Interviewer: What is the target, and where does the binder sit?

Designer: It is a Pirellulaceae signal peptide and transmembrane protein, possibly just one domain. A nanobody covers a strand bearing two glutamates and a neighbouring surface rich in methionine and proline. Every structure and binding effect here is computed rather than measured.

Interviewer: The target sequence is: MSQASRAFQNSQGGPTLRSVPVSTQNTETPPYASALPAEMPPMMFQLRLNDGRWLSYSYSDVREIESRDAGQIKLTVFAASRTLITIEGRNLRELATLFGMASVRWLEEADPRGRRRPESSAEIMKINVETAQAA

The starting nanobody, numbered sequentially rather than by an antibody scheme, is: QVQLQESGGGLVQPGGSLRLSCAASGRTFSIITTSWFRQAPGKEREFVATAIWIYGRTFYADSVQGRFTVSRDNAKNTVYLQMNSLKPEDTAVYYCAIAAELSDDYIRLYWGQGTQVTVSS

The predicted pose of the binder on its target:
């Protein structure tokens, strides 16, 4: 599967445009899936942890997104309690943008004993989930 | 730092219209996505609409499709939610959320404070 470059002029009068490079240099399927540009953004996203847990969260509960370089994304989720999700790895710039578009459907933590991905591929090495306890 | 100011809410009769505004100010940023959510008393916050600016796409919840429209005035750095044919079921606090890129490596999500919309006779 390839990612095609999309350069759109915003028809609503907003000229800030993010270009995606026209490139198919990396054929490795990333450890995440997202809605296609024409699809309705999902209401929820799912963390697939390497210990077998699948945790789901609603985008409506995401209060903060903070990415730092291509190696870390932090999400703060406020529902019944406060949950801090820290995603660490490499080549995560696209994933951070997809979170900003509320487009991520799921992401999967690497099995530490699994196949190494190419250096240019996105890799999610650790997903840390910390939920605050009520005082 | 980016700040959001929501306005345009209020009391309106069924069948009426309102236009909500979400004005963004502060440091230099590029807006990736603008989303609107609403929350009625005793209910969970629900999706209303989103605009994904880099794709030029807008999406609406089924309950508002055809009645609500998202638009933008880039000169004012302001996003709007035009709400027509309002129904009592649209009564809620409406929130805007903006995902912004502050640099090539930084994505941040910001929420407005909320504005009350009440549709009642």
């Amino acid at each position: 599967m390839s990612q095609a470059s999309r350069a759109f002029q915003n028809s609503q009068g907003g000229p800030t445009l993010r270009s995606v490079p026209v490139s198919t240099q990396n054929t490795e399927t990333p450890p995440y899936a997202s809605a296609l540009p024409a699809e309705m953004p999902p209401m929820m996203f799912q963390l697939r942890l390497n210990d077998g847990r699948w945790l789901s969260y609603s985008y409506s509960d995401v209060r903060e997104i903070e990415s730092r370089d291509a190696g870390q994304i932090k999400l703060t989720v406020f529902a019944a309690s406060r949950t801090l999700i820290t995603i660490e790895g490499r080549n995560l710039r696209e994933l951070a943008t997809l979170f900003g578009m509320a487009s991520v459907r799921w992401l999967e933590e690497a099995d530490p004993r699994g196949r190494r991905r190419p250096e240019s591929s996105a890799e999610i090495m650790k997903i840390n989930v910390e939920t605050a306890q009520a005082a | 730092q980016v700040q959001l100011q929501e306005s345009g809410g209020g009391l309106v009769q069924p069948g009426g219209s309102l236009r909500l505004s979400c004005a963004a100010s502060g440091r230099t940023f590029s807006i990736i996505t603008t989303s609107w959510f609403r929350q009625a008393p005793g209910k969970e916050r629900e999706f209303v609409a989103t605009a994904i600016w880099i794709y030029g796409r807008t999406f609406y919840a089924d309950s508002v499709q055809g009645r609500f429209t998202v638009s933008r005035d880039n000169a004012k750095n302001t996003v709007y939610l035009q709400m027509n044919s309002l129904k009592p079921e649209d009564t809620a606090v409406y929130y805007c959320a903006i995902a912004a890129e502050l640099s090539d490596d930084y994505i941040r999500l910001y929420w407005g404070q909320g504005t009350q919309v009440t549709v009642s006779s």

First comes T28S/S30T/D105Y. Binder T28 and S30 lack steady contacts, while D105, in CDR3, hydrogen-bonds to target D69's backbone and salt-bridges R93. Is affinity likely to rise or fall?

Designer: Likely to fall. The binder moves, and Y105 meets target S67 and R93 without a salt bridge. The other two positions stay unengaged, but no mutation is isolated.

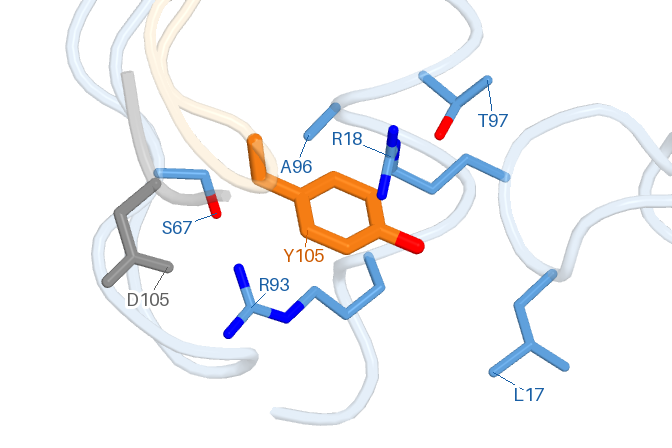
D105Y near target S67 and R93, with the old side chain gray, the new orange and target residues blue. In every panel, a dashed line is a polar contact in that particular model; some don't hold up in repeat predictions, and the text doesn't count them.

Interviewer: R108D replaces a CDR3 arginine resting against target E66. Does it bind less well than the running best?

Designer: Yes, far less well in the prediction. D108 only grazes target I65 and E66, and binder I107 loses its backbone bond. The acidic strand probably repels aspartate.

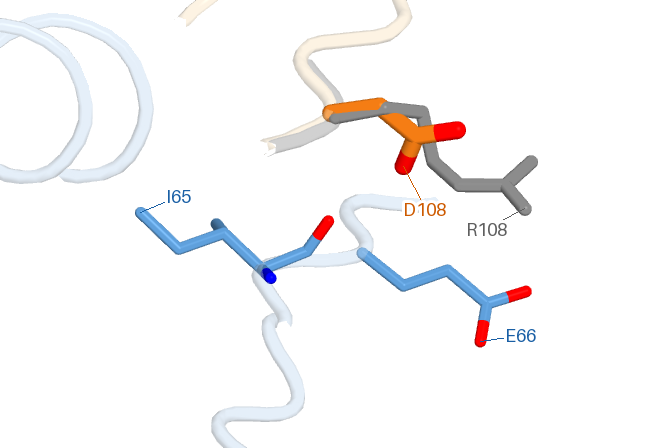
R108D beside target I65 and E66.

Interviewer: Which way does binding move with D105Y alone, replacing the partner of target D69 and R93?

Designer: Sharply downward, as modelled. Y105 merely brushes target S67, suggesting that aspartate's contacts matter in this setting.

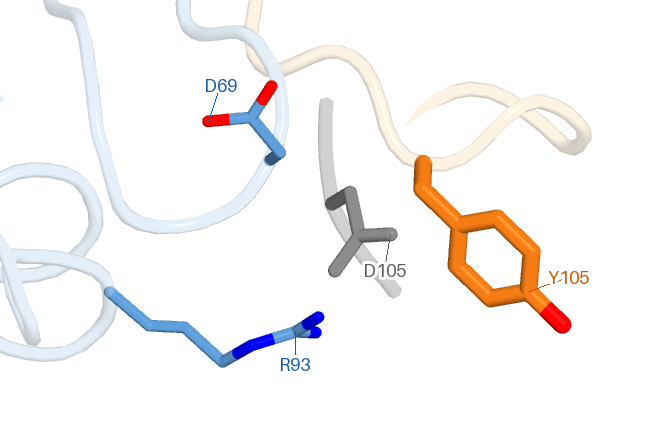
D105Y beside target D69 and R93.

Interviewer: S30T/I52N changes an unengaged CDR1 serine and a CDR2 isoleucine touching target M101. Would it bind less well?

Designer: No, it is predicted to bind better, and becomes the running best. N52 still touches target M101, T30 grazes target T16, and binder R108 gains a salt bridge to target E66. That bridge may help, though neither mutation can claim it alone.

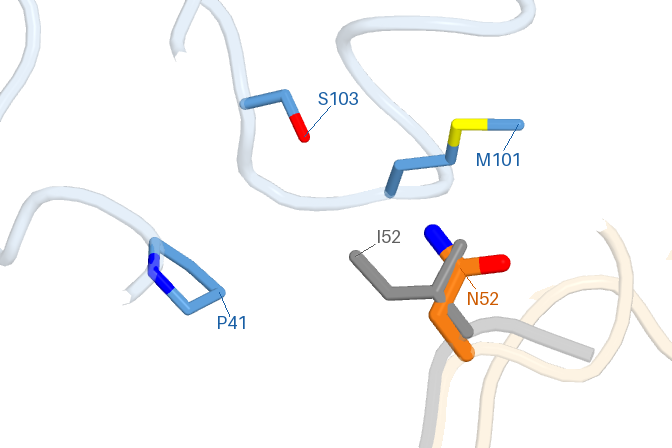
I52N near target P41 and M101.

Interviewer: Does R57Y, at a CDR2 contact with target A38, gain or lose affinity?

Designer: Neither; predicted affinity is about unchanged, so R57 stays. Tyrosine adds target P37, but binder N52 leaves target M101, perhaps an even trade.

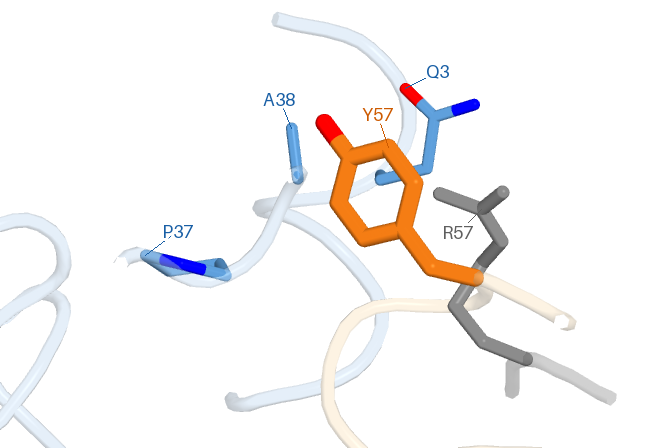
R57Y beside target P37 and A38.

Interviewer: Binder L109, in CDR3, lies along target V62 to I65, pairing backbones with I65. Might L109R bind more poorly?

Designer: No, better binding is expected, and it is kept. R109 hydrogen-bonds to the backbone of target Y59 and V62 and pairs backbones with R63. Binder D105 now pairs with target S67, and binder Y106 bonds to target E64. Arginine's hydrogen-bond donors may favor this realignment along the strand.

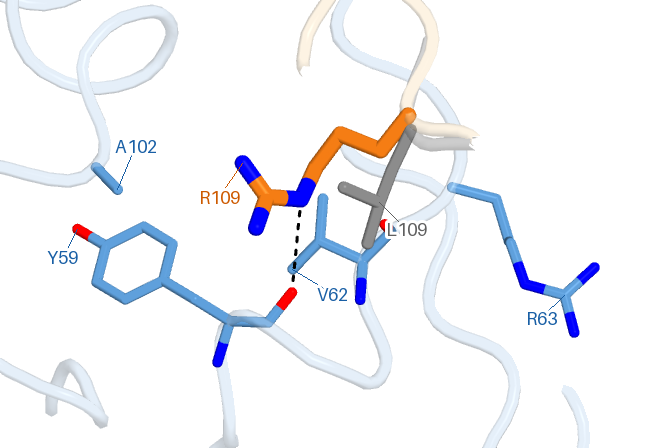
L109R among target Y59, V62 and R63.

Interviewer: Binder Y106 touches target E66 as well as bonding to E64. Is Y106R likely to gain or lose affinity?

Designer: Likely to lose a great deal. R106 sits near target R68, and binder D105 lets go of target S67. Repulsion without a compensating salt bridge is a plausible cause.

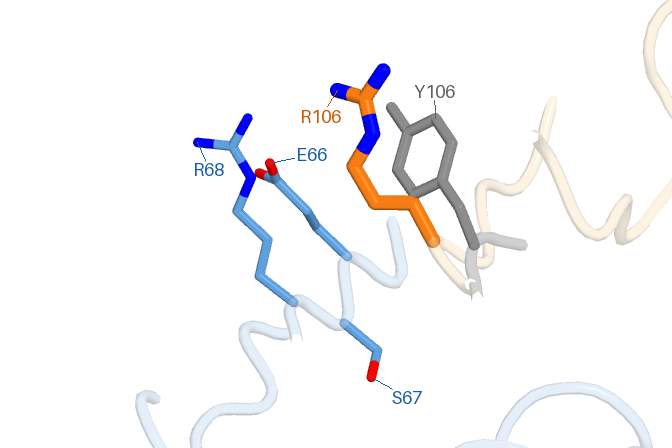
Y106R near target E66 and R68.

Interviewer: T33S/F59Y/R108E alters contacts with target M101, the A38 to P41 loop and E64, respectively. Does it bind less well?

Designer: Yes, far less well by prediction. Binder S33 and Y59 find backbone bonds at target G100 and P37, but E108 gives up a salt bridge and approaches target E66. An acid again looks unsuitable there, although the effects are mixed together.

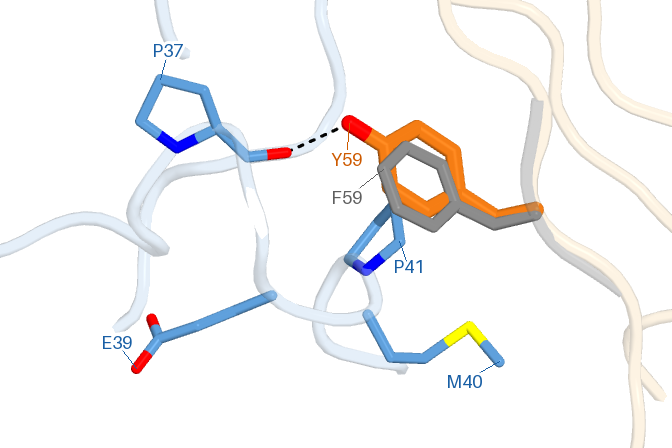
Binder F59Y beside target P37, M40 and P41.

Interviewer: R57L/F59K replaces two CDR2 residues on that same target loop. Which direction does binding take?

Designer: Steeply downward in the model. The binder cannot be placed reliably, so there are no contacts to explain why.

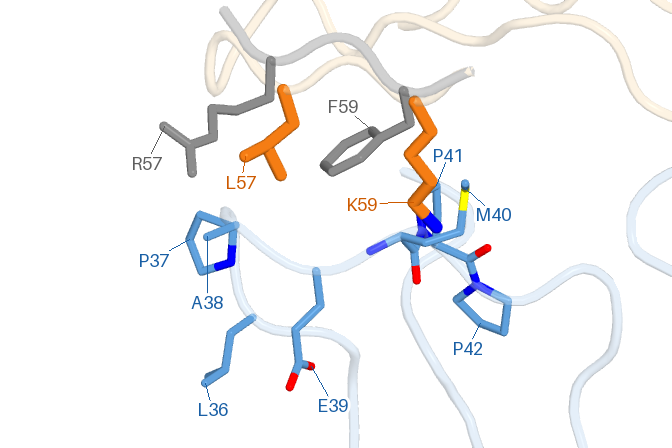
R57L/F59K overlaid on the earlier pose, near target A38 to P41.

Interviewer: I32T/I54V/R108W changes two isoleucines on target M101 and the arginine bridging to target E64. Would it bind less well?

Designer: Yes, much less well, as computed. T32 disengages, V54 scarcely reaches target M101, and W108 meets target E64 without a charge. Lost hydrophobic cover and lost attraction could both contribute.

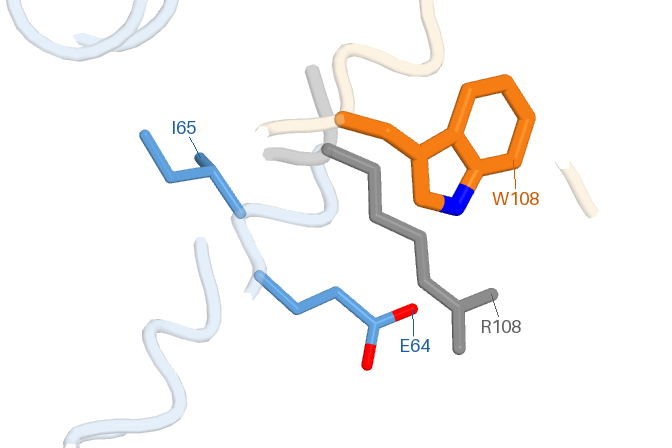
R108W beside target E64 and I65.

Interviewer: R57K/R109M changes the contact with target A38 and the bonds to target Y59, V62 and R63. Tell me whether it gains or loses affinity.

Designer: It loses heavily in the prediction. K57 skims target P37, while M109 lies against target V62, E64 and I65. Methionine cannot supply arginine's side-chain hydrogen bonds, which may undo the realignment.

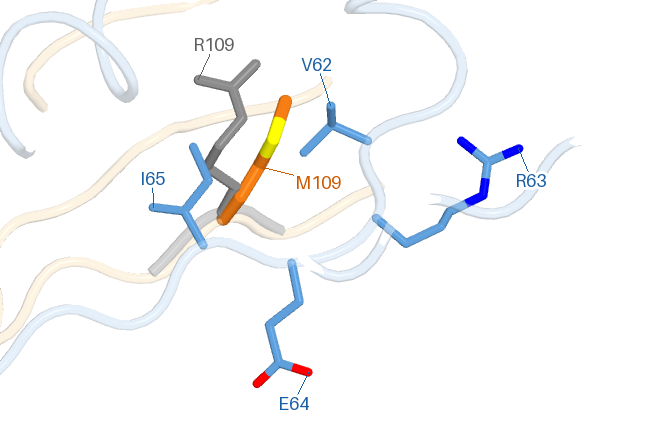
R109M along target V62 to I65.

Interviewer: Binder A99 grazes target G100, D105 holds target S67 and R93, and R108 bridges to target E64. Might A99P/D105P/R108Y bind more poorly?

Designer: Yes, far poorer binding is expected, with no trustworthy placement. Proline restricts the backbone and lacks an amide hydrogen, so it might disrupt pairing, but that is conjecture.

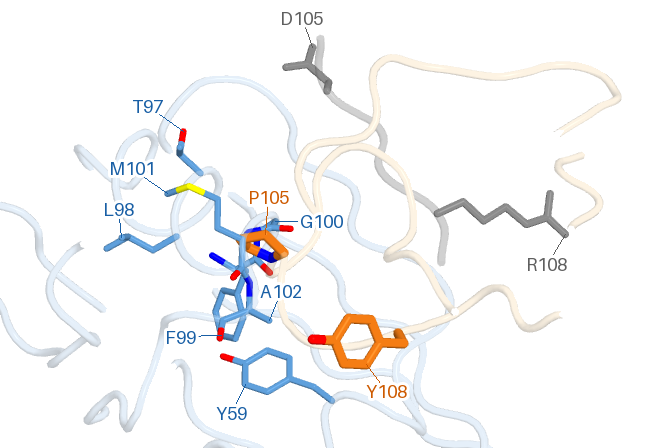
D105P/R108Y overlaid on the earlier pose, with target T97 to A102.

Interviewer: D105S/Y106N replaces the partners of target S67 and R93, and of E64 and E66. Is a gain or loss likely?

Designer: A large loss is predicted. S105 touches target R93, N106 touches target S67, and binder I107 loses its backbone bond to target I65. These small neutral residues may hold the loop poorly.

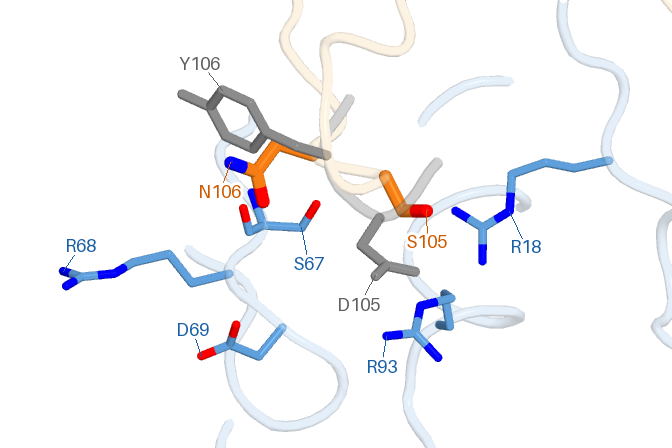
D105S/Y106N near target S67 and R93.

Interviewer: I32W/F59L/Y106H changes contacts with target M101, the A38 to P41 loop and the glutamates. Does it bind less well?

Designer: Yes, predicted binding is far weaker. No dependable arrangement emerges, leaving the cause unresolved.

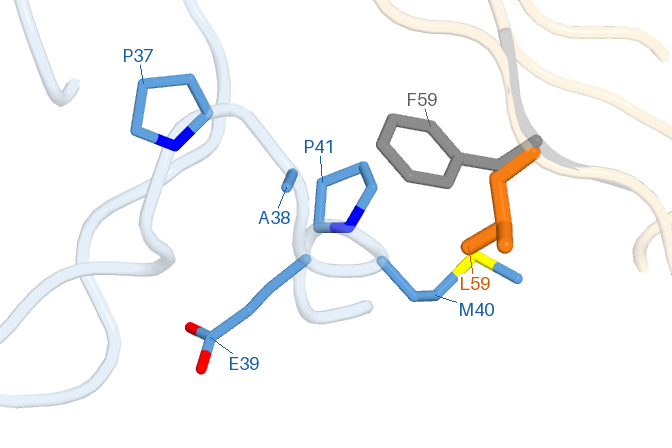
F59L overlaid on the earlier pose, beside target P37 to P41.

Interviewer: E101A/D105Y/Y106R replaces an unengaged CDR3 glutamate, the aspartate holding target S67 and R93, and the tyrosine on target E64 and E66. Which way does binding move?

Designer: Upward in the prediction, making this the running best. A101 brushes target P15, and Y105 keeps the backbone bond to target S67 while leaning on R68. R106 salt-bridges both target glutamates, though R68 remains close. D105Y and Y106R each hurt alone in earlier backgrounds, so context appears decisive: the combination may let arginine reach the acids.

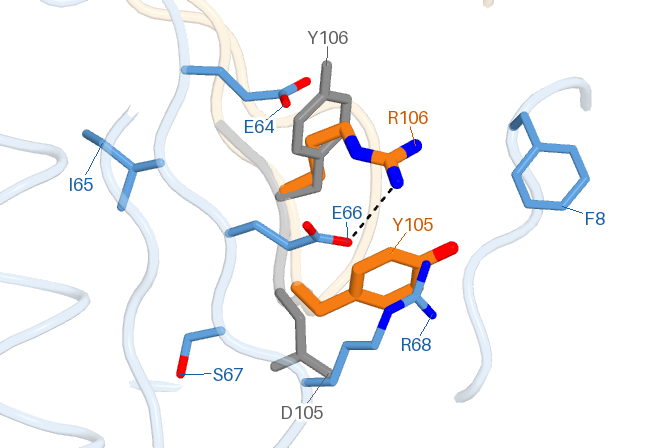
D105Y/Y106R along target E64 to R68.

Interviewer: Binder Y55 contacts target P37 and M101, L102 grazes target P15, and Y105 holds target S67 and R68. Would Y55R/L102S/Y105H bind less well?

Designer: Yes, less well, as modelled. R55 and H105 preserve those contacts, and R55 adds a bond to target S103. However, S102 disengages and binder R109 loses its bond to target V62. The contacts offer no clear culprit.

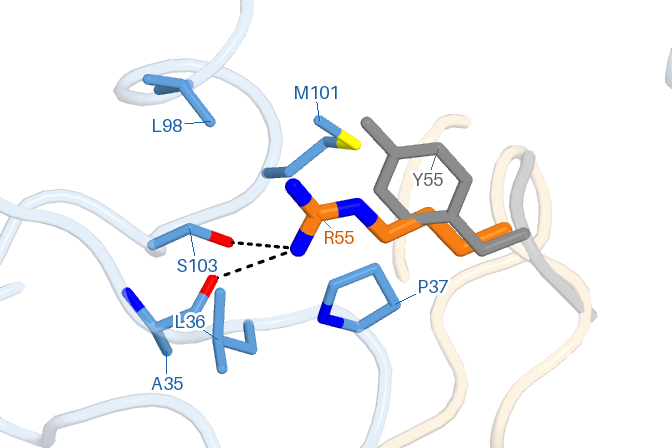
Y55R near target P37, M101 and S103.

Interviewer: Does A101I, where alanine just brushes target P15, gain or lose affinity?

Designer: It loses much of its predicted affinity. I101 finds no steady partner, binder Y105 leaves target S67 and R68, and binder R106 no longer rests on target E64. The branched side chain probably disturbs CDR3's shape.

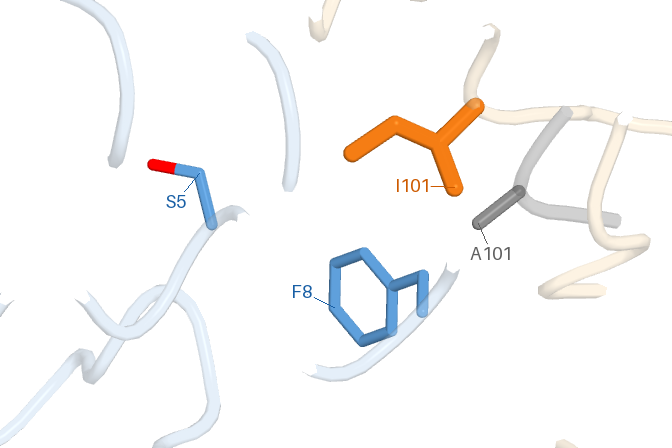
A101I with target S5 and F8.

Interviewer: Which design is best overall?

Designer: The one carrying S30T/I52N/E101A/D105Y/Y106R/L109R, predicted to bind far better than the start, with a confidently modelled interface. Its sequence is: QVQLQESGGGLVQPGGSLRLSCAASGRTFTIITTSWFRQAPGKEREFVATANWIYGRTFYADSVQGRFTVSRDNAKNTVYLQMNSLKPEDTAVYYCAIAAALSDYRIRRYWGQGTQVTVSS

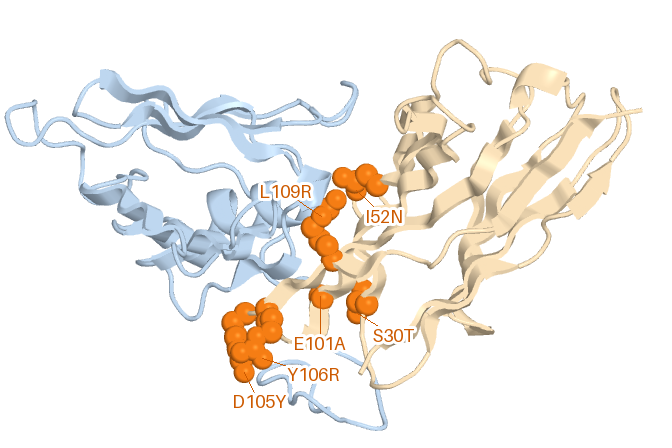
The final complex, with the target pale blue, the binder pale orange and mutated side chains as orange spheres.

Interviewer: What does this target want from a binder?

Designer: The predictions favor a CDR3 whose positions 105, 107 and 109 pair backbones with target S67, I65 and R63. They favor arginine at 108 for the acidic strand and at 109 for bonds to the target backbone. Arginine at 106 is favored only in the company of A101 and Y105, among the combinations tried.

Elsewhere, the favored design keeps hydrophobic and aromatic side chains: binder I32, I54 and Y55 around target M101, and binder F47 and F59 around target M40. The predictions argue against acids at 108 and isoleucine at 101 and, less certainly because the mutations come in groups, against CDR3 prolines or replacing F59.